# Side-chain changes in a minibinder against bacterial MsrA

The target was bacterial peptide methionine sulfoxide reductase MsrA.

Target sequence: MTYATLAGGCFWCLVKPFKEYPGIINVVSGYSGGHVENPTYEEVCTNQTGHVEAVQIEYDESITDFEFILDVYFKTFDPTDNKGQFFDRGESYEPVIFYHDNHQKEIALSKINQLNEQDIFDKPVITPVKPYKNFYPAEEHHQDYYLKNPAHYQGYQQGSGRKAFIEKYWGN

Starting binder sequence: QLKKILIRLDNNAPKPMIWLIEFGNPIQRKGNDYFIIFVEDGEIYEIEGKTKEELLEEVVKFYKDRGYEVEVEIVQ

Folding the sequences together gives this model.
Amino acid sequence: MTYATLAGGCFWCLVKPFKEYPGIINVVSGYSGGHVENPTYEEVCTNQTGHVEAVQIEYDESITDFEFILDVYFKTFDPTDNKGQFFDRGESYEPVIFYHDNHQKEIALSKINQLNEQDIFDKPVITPVKPYKNFYPAEEHHQDYYLKNPAHYQGYQQGSGRKAFIEKYWGN
Amino acid sequence: QLKKILIRLDNNAPKPMIWLIEFGNPIQRKGNDYFIIFVEDGEIYEIEGKTKEELLEEVVKFYKDRGYEVEVEIVQ
Repeated sequence: MTYATLAGGCFWCLVKPFKEYPGIINVVSGYSGGHVENPTYEEVCTNQTGHVEAVQIEYDESITDFEFILDVYFKTFDPTDNKGQFFDRGESYEPVIFYHDNHQKEIALSKINQLNEQDIFDKPVITPVKPYKNFYPAEEHHQDYYLKNPAHYQGYQQGSGRKAFIEKYWGN
Repeated sequence: QLKKILIRLDNNAPKPMIWLIEFGNPIQRKGNDYFIIFVEDGEIYEIEGKTKEELLEEVVKFYKDRGYEVEVEIVQ
């Protein structure tokens, strides 16, 4: 099984978009990229751990691939903003593609170039591409939040500005 | 011109929030301070406080200064 580790702001919002596609085995909300081991949500929120909120996706390469996963990923967040996402600001909400190998790195860089050539956004795509280092699953109450608290999930997507952005650029 | 708003501090949610009616705004950190960012009348605002309670008080003041009748709920 192969893994993708992706950050695009609040990790509640990065789970549902992947769950509906064949070949996606599991999607886990967590923390990645920092220097603190086994961090808590509260520690990550201080913006002193080096971690971002991220999802780790286990996928079956016989059914799907990393390029398709990135096609979904880039429709979930603002790829022109690397200082946070929407009204969520600061280091823990920064987007990042964490590549697990050179193949993933090449695909990520190629996808960013394609998006910039397509001139879809009002600003350049500047999503960071970094080597994968670590991933710590978040607390259970963060997992699959869209199912556990649908009203809170929807109220947050609207209040944060994420829903309006996605509708503007992708029509959904 | 009489406007009403329910402002909720939900400190028991997995991400603590200030709710402006049904719109959820996660409470965020800036050093030792707390803040939220939200939209009112098509404009974006940032409000800060030294504690979550002071942040709530500043949000309440923001809406009262704009002529709202404010109802406050705190969820612990």

All structures and outcomes below are a model's predictions, plausible but untested by experiment.

## 1. p.Lys15Ile and p.Ile37Val

Binder loop residue Lys15 lay against target Cys10, Trp12, Tyr41 and His142 and formed a salt bridge with Glu53. Binder Ile37, in strand 5, touched target Phe87 and Arg89.

Together, the changes weakened predicted binding relative to the baseline, the best design so far. The variant could not be placed reliably. Losing the salt bridge was a plausible cause, although the shorter valine may have contributed.

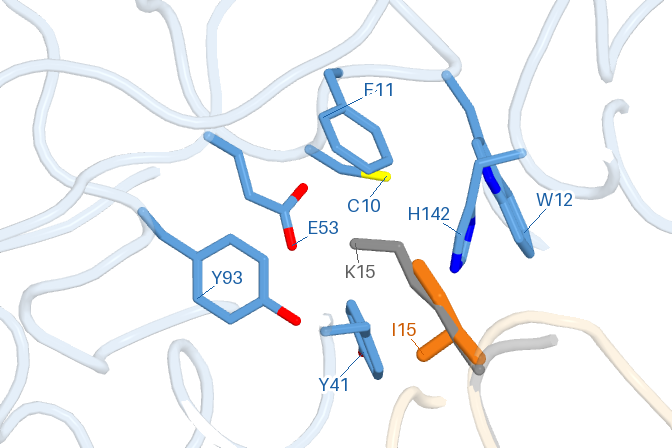
The p.Lys15Ile site with target Cys10, Trp12, Tyr41, Glu53 and His142, showing the old side chain in gray, the new in orange and the target in blue. These views use one predicted model apiece and draw its polar contacts as dashes; the text follows the consensus of the predictions, so the two can differ.

## 2. p.Lys15Phe and p.Met17His

Binder Lys15 paired with target Glu53, while binder Met17, in strand 2, rested on target Trp12 and Tyr156.

In the model, these changes appeared to leave the binder worse at binding MsrA, and its position was uncertain. Phenylalanine could not supply lysine's charge, and histidine was more polar and less flexible than methionine. Either might have mattered.

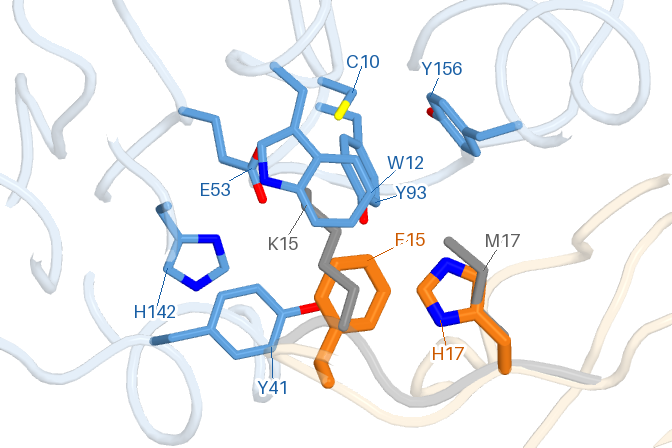
p.Lys15Phe and p.Met17His, overlaid on the baseline pose, with target Trp12, Glu53 and Tyr156.

## 3. p.Arg8Glu and p.Pro26Leu

Binder Arg8, in strand 1, had no persistent target contact. Binder Pro26, in strand 3, touched target Tyr156.

The variant's affinity was estimated to be lower than the baseline's. No dependable binding geometry emerged, so a poor fit of leucine in this background could not be distinguished from an indirect effect of the charge reversal.

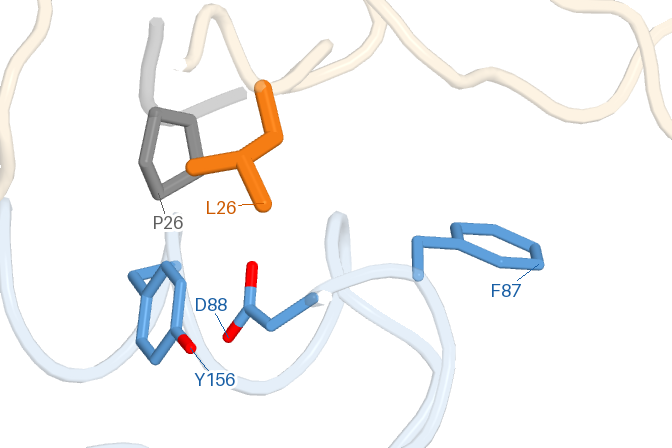
p.Pro26Leu, overlaid on the baseline pose, with target Phe87, Asp88 and Tyr156.

## 4. p.Met17Phe and p.Trp19Tyr

In binder strand 2, Met17 contacted target Trp12 and Tyr156, and Trp19 lay against the target helix at His152 and Gly155.

Predicted binding was weakened relative to the baseline, with no well-defined complex. A rigid ring may have fitted less readily than methionine, or tyrosine may have covered less of the helix than tryptophan.

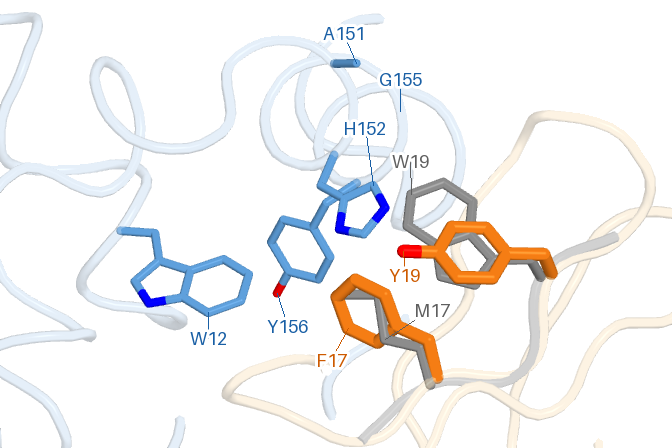
p.Met17Phe and p.Trp19Tyr with target Trp12, His152, Gly155 and Tyr156.

## 5. p.Arg8His and p.Ile37Arg

Binder Arg8 made no lasting contact with MsrA, whereas binder Ile37 rested on target loop residues Phe87 and Arg89.

The pair appeared to leave the modelled binder no better or worse at binding. His8 likewise made no lasting contact, and Arg37 kept isoleucine's partners, perhaps because its hydrocarbon stem offered similar packing. Neither change was carried forward.

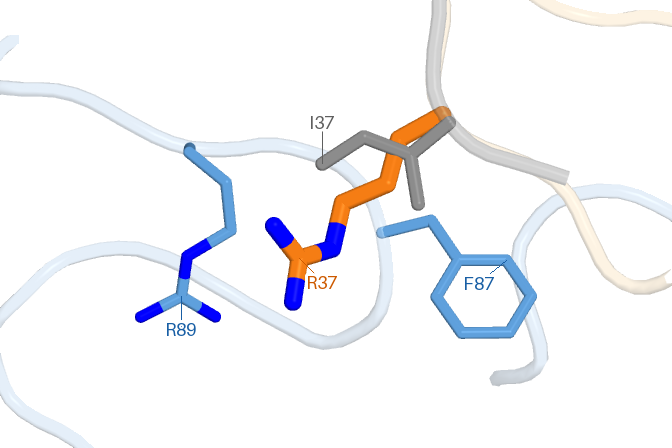
p.Ile37Arg with target Phe87 and Arg89.

## 6. p.Phe23Asn and p.Ile44Glu

Binder Phe23, in strand 3, lay against target helix residues Gln158 and Gly159. Binder Ile44, in strand 6, touched target Phe87.

This variant's affinity was estimated to exceed the baseline's, and it became the new baseline. Asn23 hydrogen-bonded to Gln158 while still touching Gly159, Glu44 retained the Phe87 contact, and binder Pro14 gained a contact with target His142. An amide plausibly suited the polar glutamine better than a phenyl ring, but neither change was tested alone.

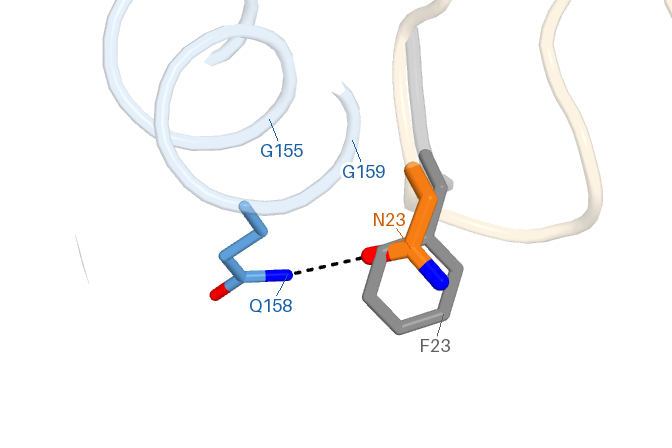
p.Phe23Asn with target Gly155, Gln158 and Gly159.

## 7. p.Pro26Ile

Binder Pro26 sat against target Tyr156.

Changing it to isoleucine greatly weakened predicted binding relative to the baseline and left the binder's placement unresolved. Proline restricts the backbone, and this particular sequence may have relied on that restraint, but the contacts offered no explanation.

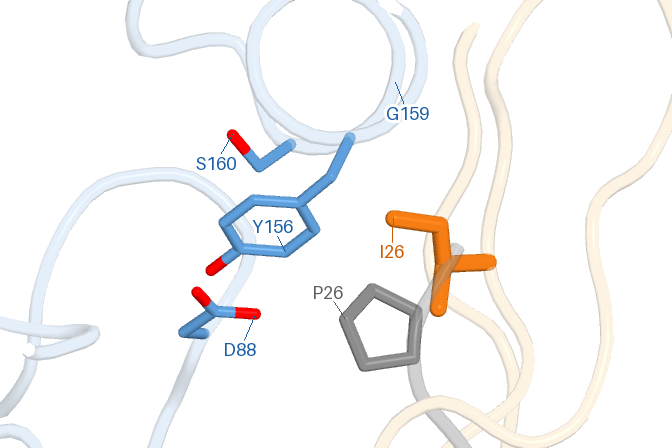
p.Pro26Ile, overlaid on the baseline pose, with target Asp88, Tyr156, Gly159 and Ser160.

## 8. p.Lys15Arg and p.Gln28Asn

In the baseline, binder Lys15 supplemented its packing and salt bridge with a hydrogen bond to target Tyr93. Binder Gln28, in strand 4, hydrogen-bonded to the target backbone at Phe87 and Arg89 and touched Asp88.

In the model, these changes left the binder much worse at binding, without a trustworthy pose. Both preserved chemistry but altered geometry: arginine may have been too bulky for the lysine site, or asparagine too short to reach the loop.

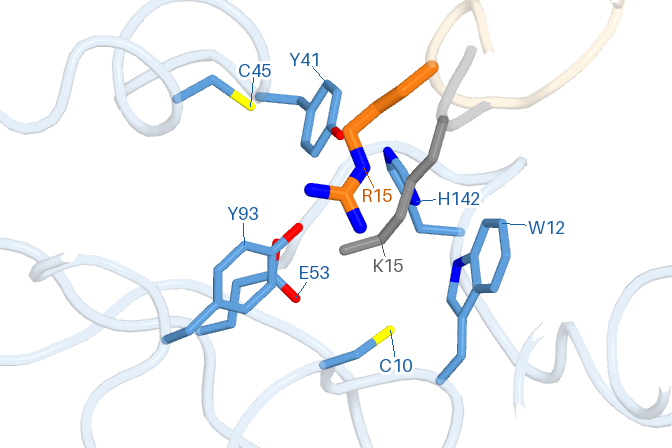
p.Lys15Arg, overlaid on the baseline pose, with target Trp12, Tyr41, Glu53 and Tyr93.

## 9. p.Trp19Tyr and p.Asn25Gln

Binder Trp19 covered target His152 and Gly155, while binder Asn25, in strand 3, only grazed target Gly159.

Estimated affinity fell far below the baseline's, and the arrangement of the complex was uncertain. Both variants containing Tyr19 had now fared poorly, suggesting that the broader indole ring mattered, though each carried a second change.

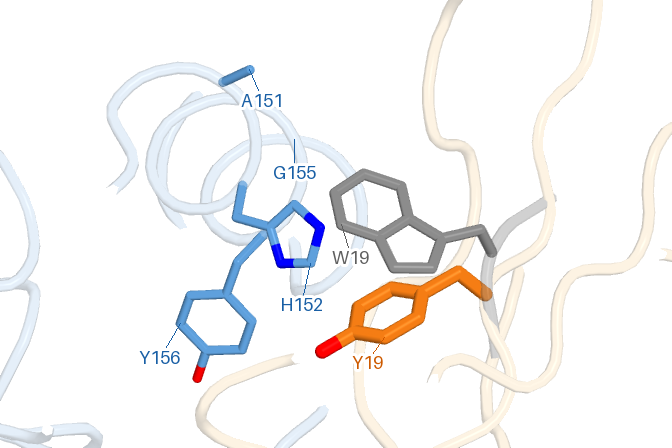
p.Trp19Tyr, overlaid on the baseline pose, with target Ala151, His152, Gly155 and Tyr156.

## 10. p.Ile37Asp and p.Glu44Tyr

Binder Ile37 and Glu44 both contacted target Phe87, and Ile37 also met Arg89.

Predicted binding was greatly weakened relative to the baseline, and no reliable pose was found. Although opposite in charge to Arg89, aspartate may have lacked the nonpolar surface that isoleucine and arginine provided. Crowding by tyrosine was also possible.

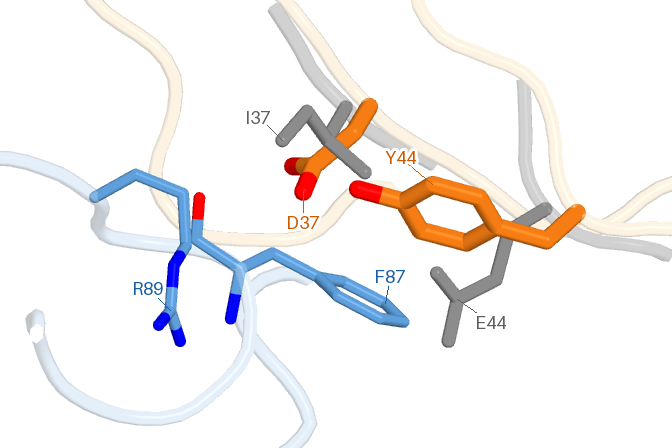
p.Ile37Asp and p.Glu44Tyr, overlaid on the baseline pose, with target Phe87 and Arg89.

## 11. p.Asn11Leu

Binder Asn11 lay in a loop and had no consistent target contact.

Leucine appeared to make the modelled binder much worse at binding, with no settled position on MsrA. Interface contacts did not explain this. Asparagine often stabilizes turns and may have shaped the loop leading to binder Pro14 and Lys15.

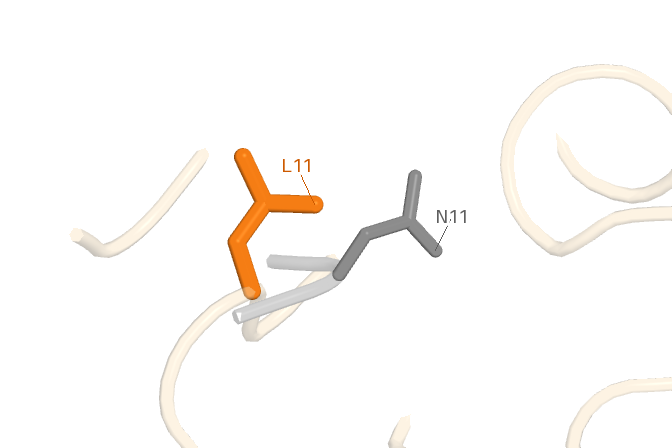
p.Asn11Leu, with no target residue near enough to draw.

## 12. p.Pro14Leu and p.Val39Ile

Binder loop residue Pro14 nestled against target Trp12, His141, His142 and Tyr145. Binder Val39, in strand 5, touched target Phe87.

The variant's estimated affinity was lower than the baseline's, and its contacts could not be assigned confidently. Proline's compact ring probably suited these aromatic neighbors while stiffening the loop, although an effect of Ile39 could not be excluded.

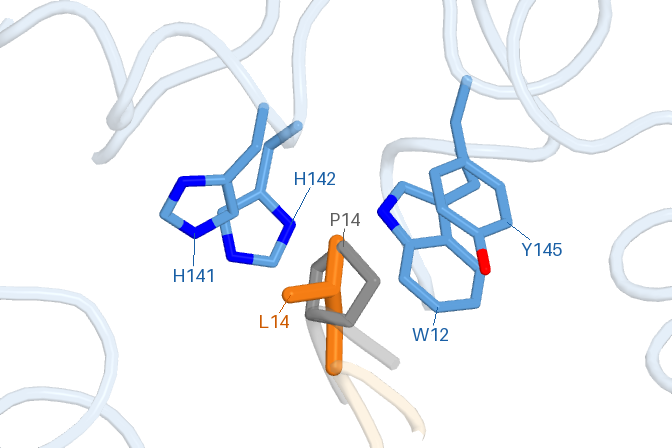
p.Pro14Leu with target Trp12, His141, His142 and Tyr145.

## 13. p.Leu2Pro

Binder Leu2, near the amino terminus, did not regularly touch MsrA.

Proline sharply weakened predicted binding relative to the baseline, leaving the pose in doubt. No direct contact accounted for this. Removing a backbone hydrogen-bond donor just before strand 1 may have disturbed the fold.

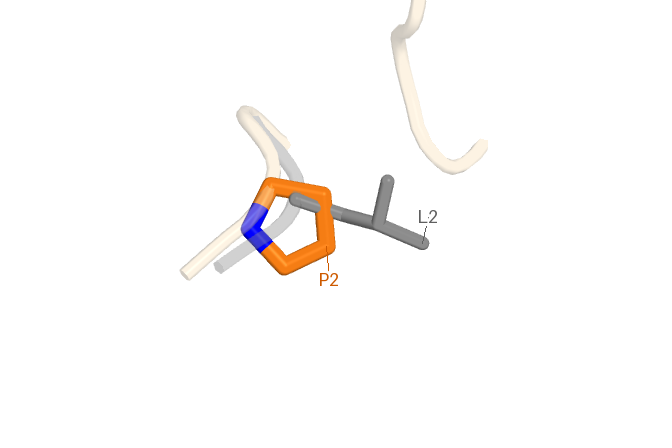
p.Leu2Pro, overlaid on the baseline pose, with no target residue within drawing range.

## 14. p.Gly49Ala

Binder Gly49, in strand 6, had no stable target contact.

In the model, alanine left the binder worse at binding, and its placement was ambiguous. The cause was unclear, though even a methyl group can strain a site suited to glycine.

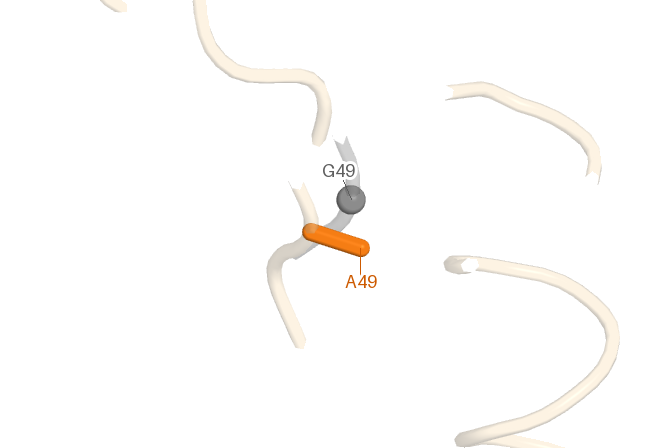
p.Gly49Ala, with no target residue close enough to show.

## 15. p.Ile21Gly and p.Val39Glu

Binder Ile21, in the loop between strands 2 and 3, made no sustained target contact. Binder Val39 rested on target Phe87.

Affinity was estimated to be higher than the baseline's, and both changes were carried forward. Gly21 still made no sustained contact, and Glu39 kept Phe87 as its partner. Elsewhere, binder Asn25 gained a hydrogen bond to the target Gly159 backbone, while binder Met17 lost contact with target Trp12. Glycine may have eased the turn and repositioned strand 3, but its contribution was not isolated.

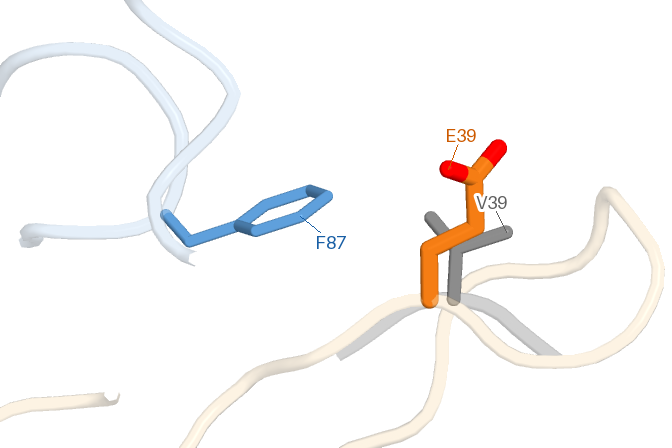
p.Val39Glu with target Phe87.

## 16. p.Pro26Ile

Binder Pro26 contacted target Tyr156, now in a baseline containing Gly21 and Glu39.

Isoleucine greatly improved predicted binding relative to that baseline and was retained. Ile26 kept the Tyr156 contact and also reached target Cys10. Binder Met17 regained target Trp12, while binder Lys15 lost its hydrogen bond to target Tyr93. The branched side chain probably filled nonpolar space more fully. Because the same change had been strongly unfavorable in variant 7, its benefit apparently depended on Gly21, Glu39 or both.

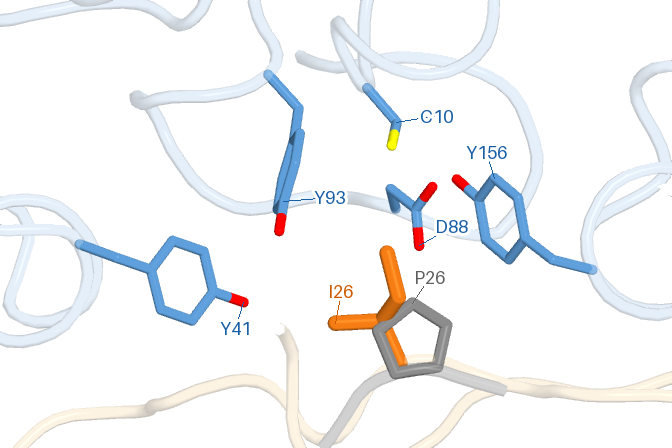
p.Pro26Ile with target Cys10, Tyr41, Asp88, Tyr93 and Tyr156.

## What the predictions favored against MsrA

Variant 16 was the best design overall, with a confidently modelled interface and far better predicted binding than the starting binder. It carried p.Ile21Gly, p.Phe23Asn, p.Pro26Ile, p.Val39Glu and p.Ile44Glu.

Final binder sequence: QLKKILIRLDNNAPKPMIWLGENGNIIQRKGNDYFIIFEEDGEEYEIEGKTKEELLEEVVKFYKDRGYEVEVEIVQ

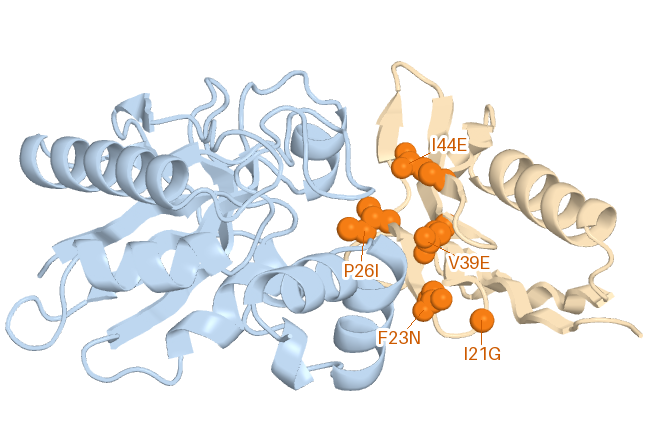
The final complex, with the target in pale blue, the binder in pale orange and side chains differing from the start as orange spheres.

The predictions favored binder Lys15, pairing with target Glu53 amid Cys10 and aromatic residues, and compact Pro14 beside target His141 and Tyr145. Flexible Met17 suited target Trp12 and Tyr156, while broad Trp19 covered target His152 and Gly155. Hydrophobic Ile26 was favored against target Cys10 and Tyr156, but only once Gly21 and Glu39 were present.

Polar contacts completed the modelled interface. Binder Asn23 bonded to target Gln158, and the backbone of binder Gly24 to that of target Gly155. Binder Asn25 engaged the target backbone at Gly159, and Gln28 did so at Phe87, Arg89 and Gly90. Binder Arg29 rested on target Cys45. Around target Phe87, charge was tolerated on longer side chains, with isoleucine or arginine at binder position 37 and glutamate at 39 and 44.

The predictions argued against replacing binder Pro14, Lys15, Met17 or Trp19, shortening Gln28 or introducing Asp37, although that evidence came from paired changes. They also disfavored p.Leu2Pro, p.Asn11Leu and p.Gly49Ala, each tested alone at a position with no lasting target contact.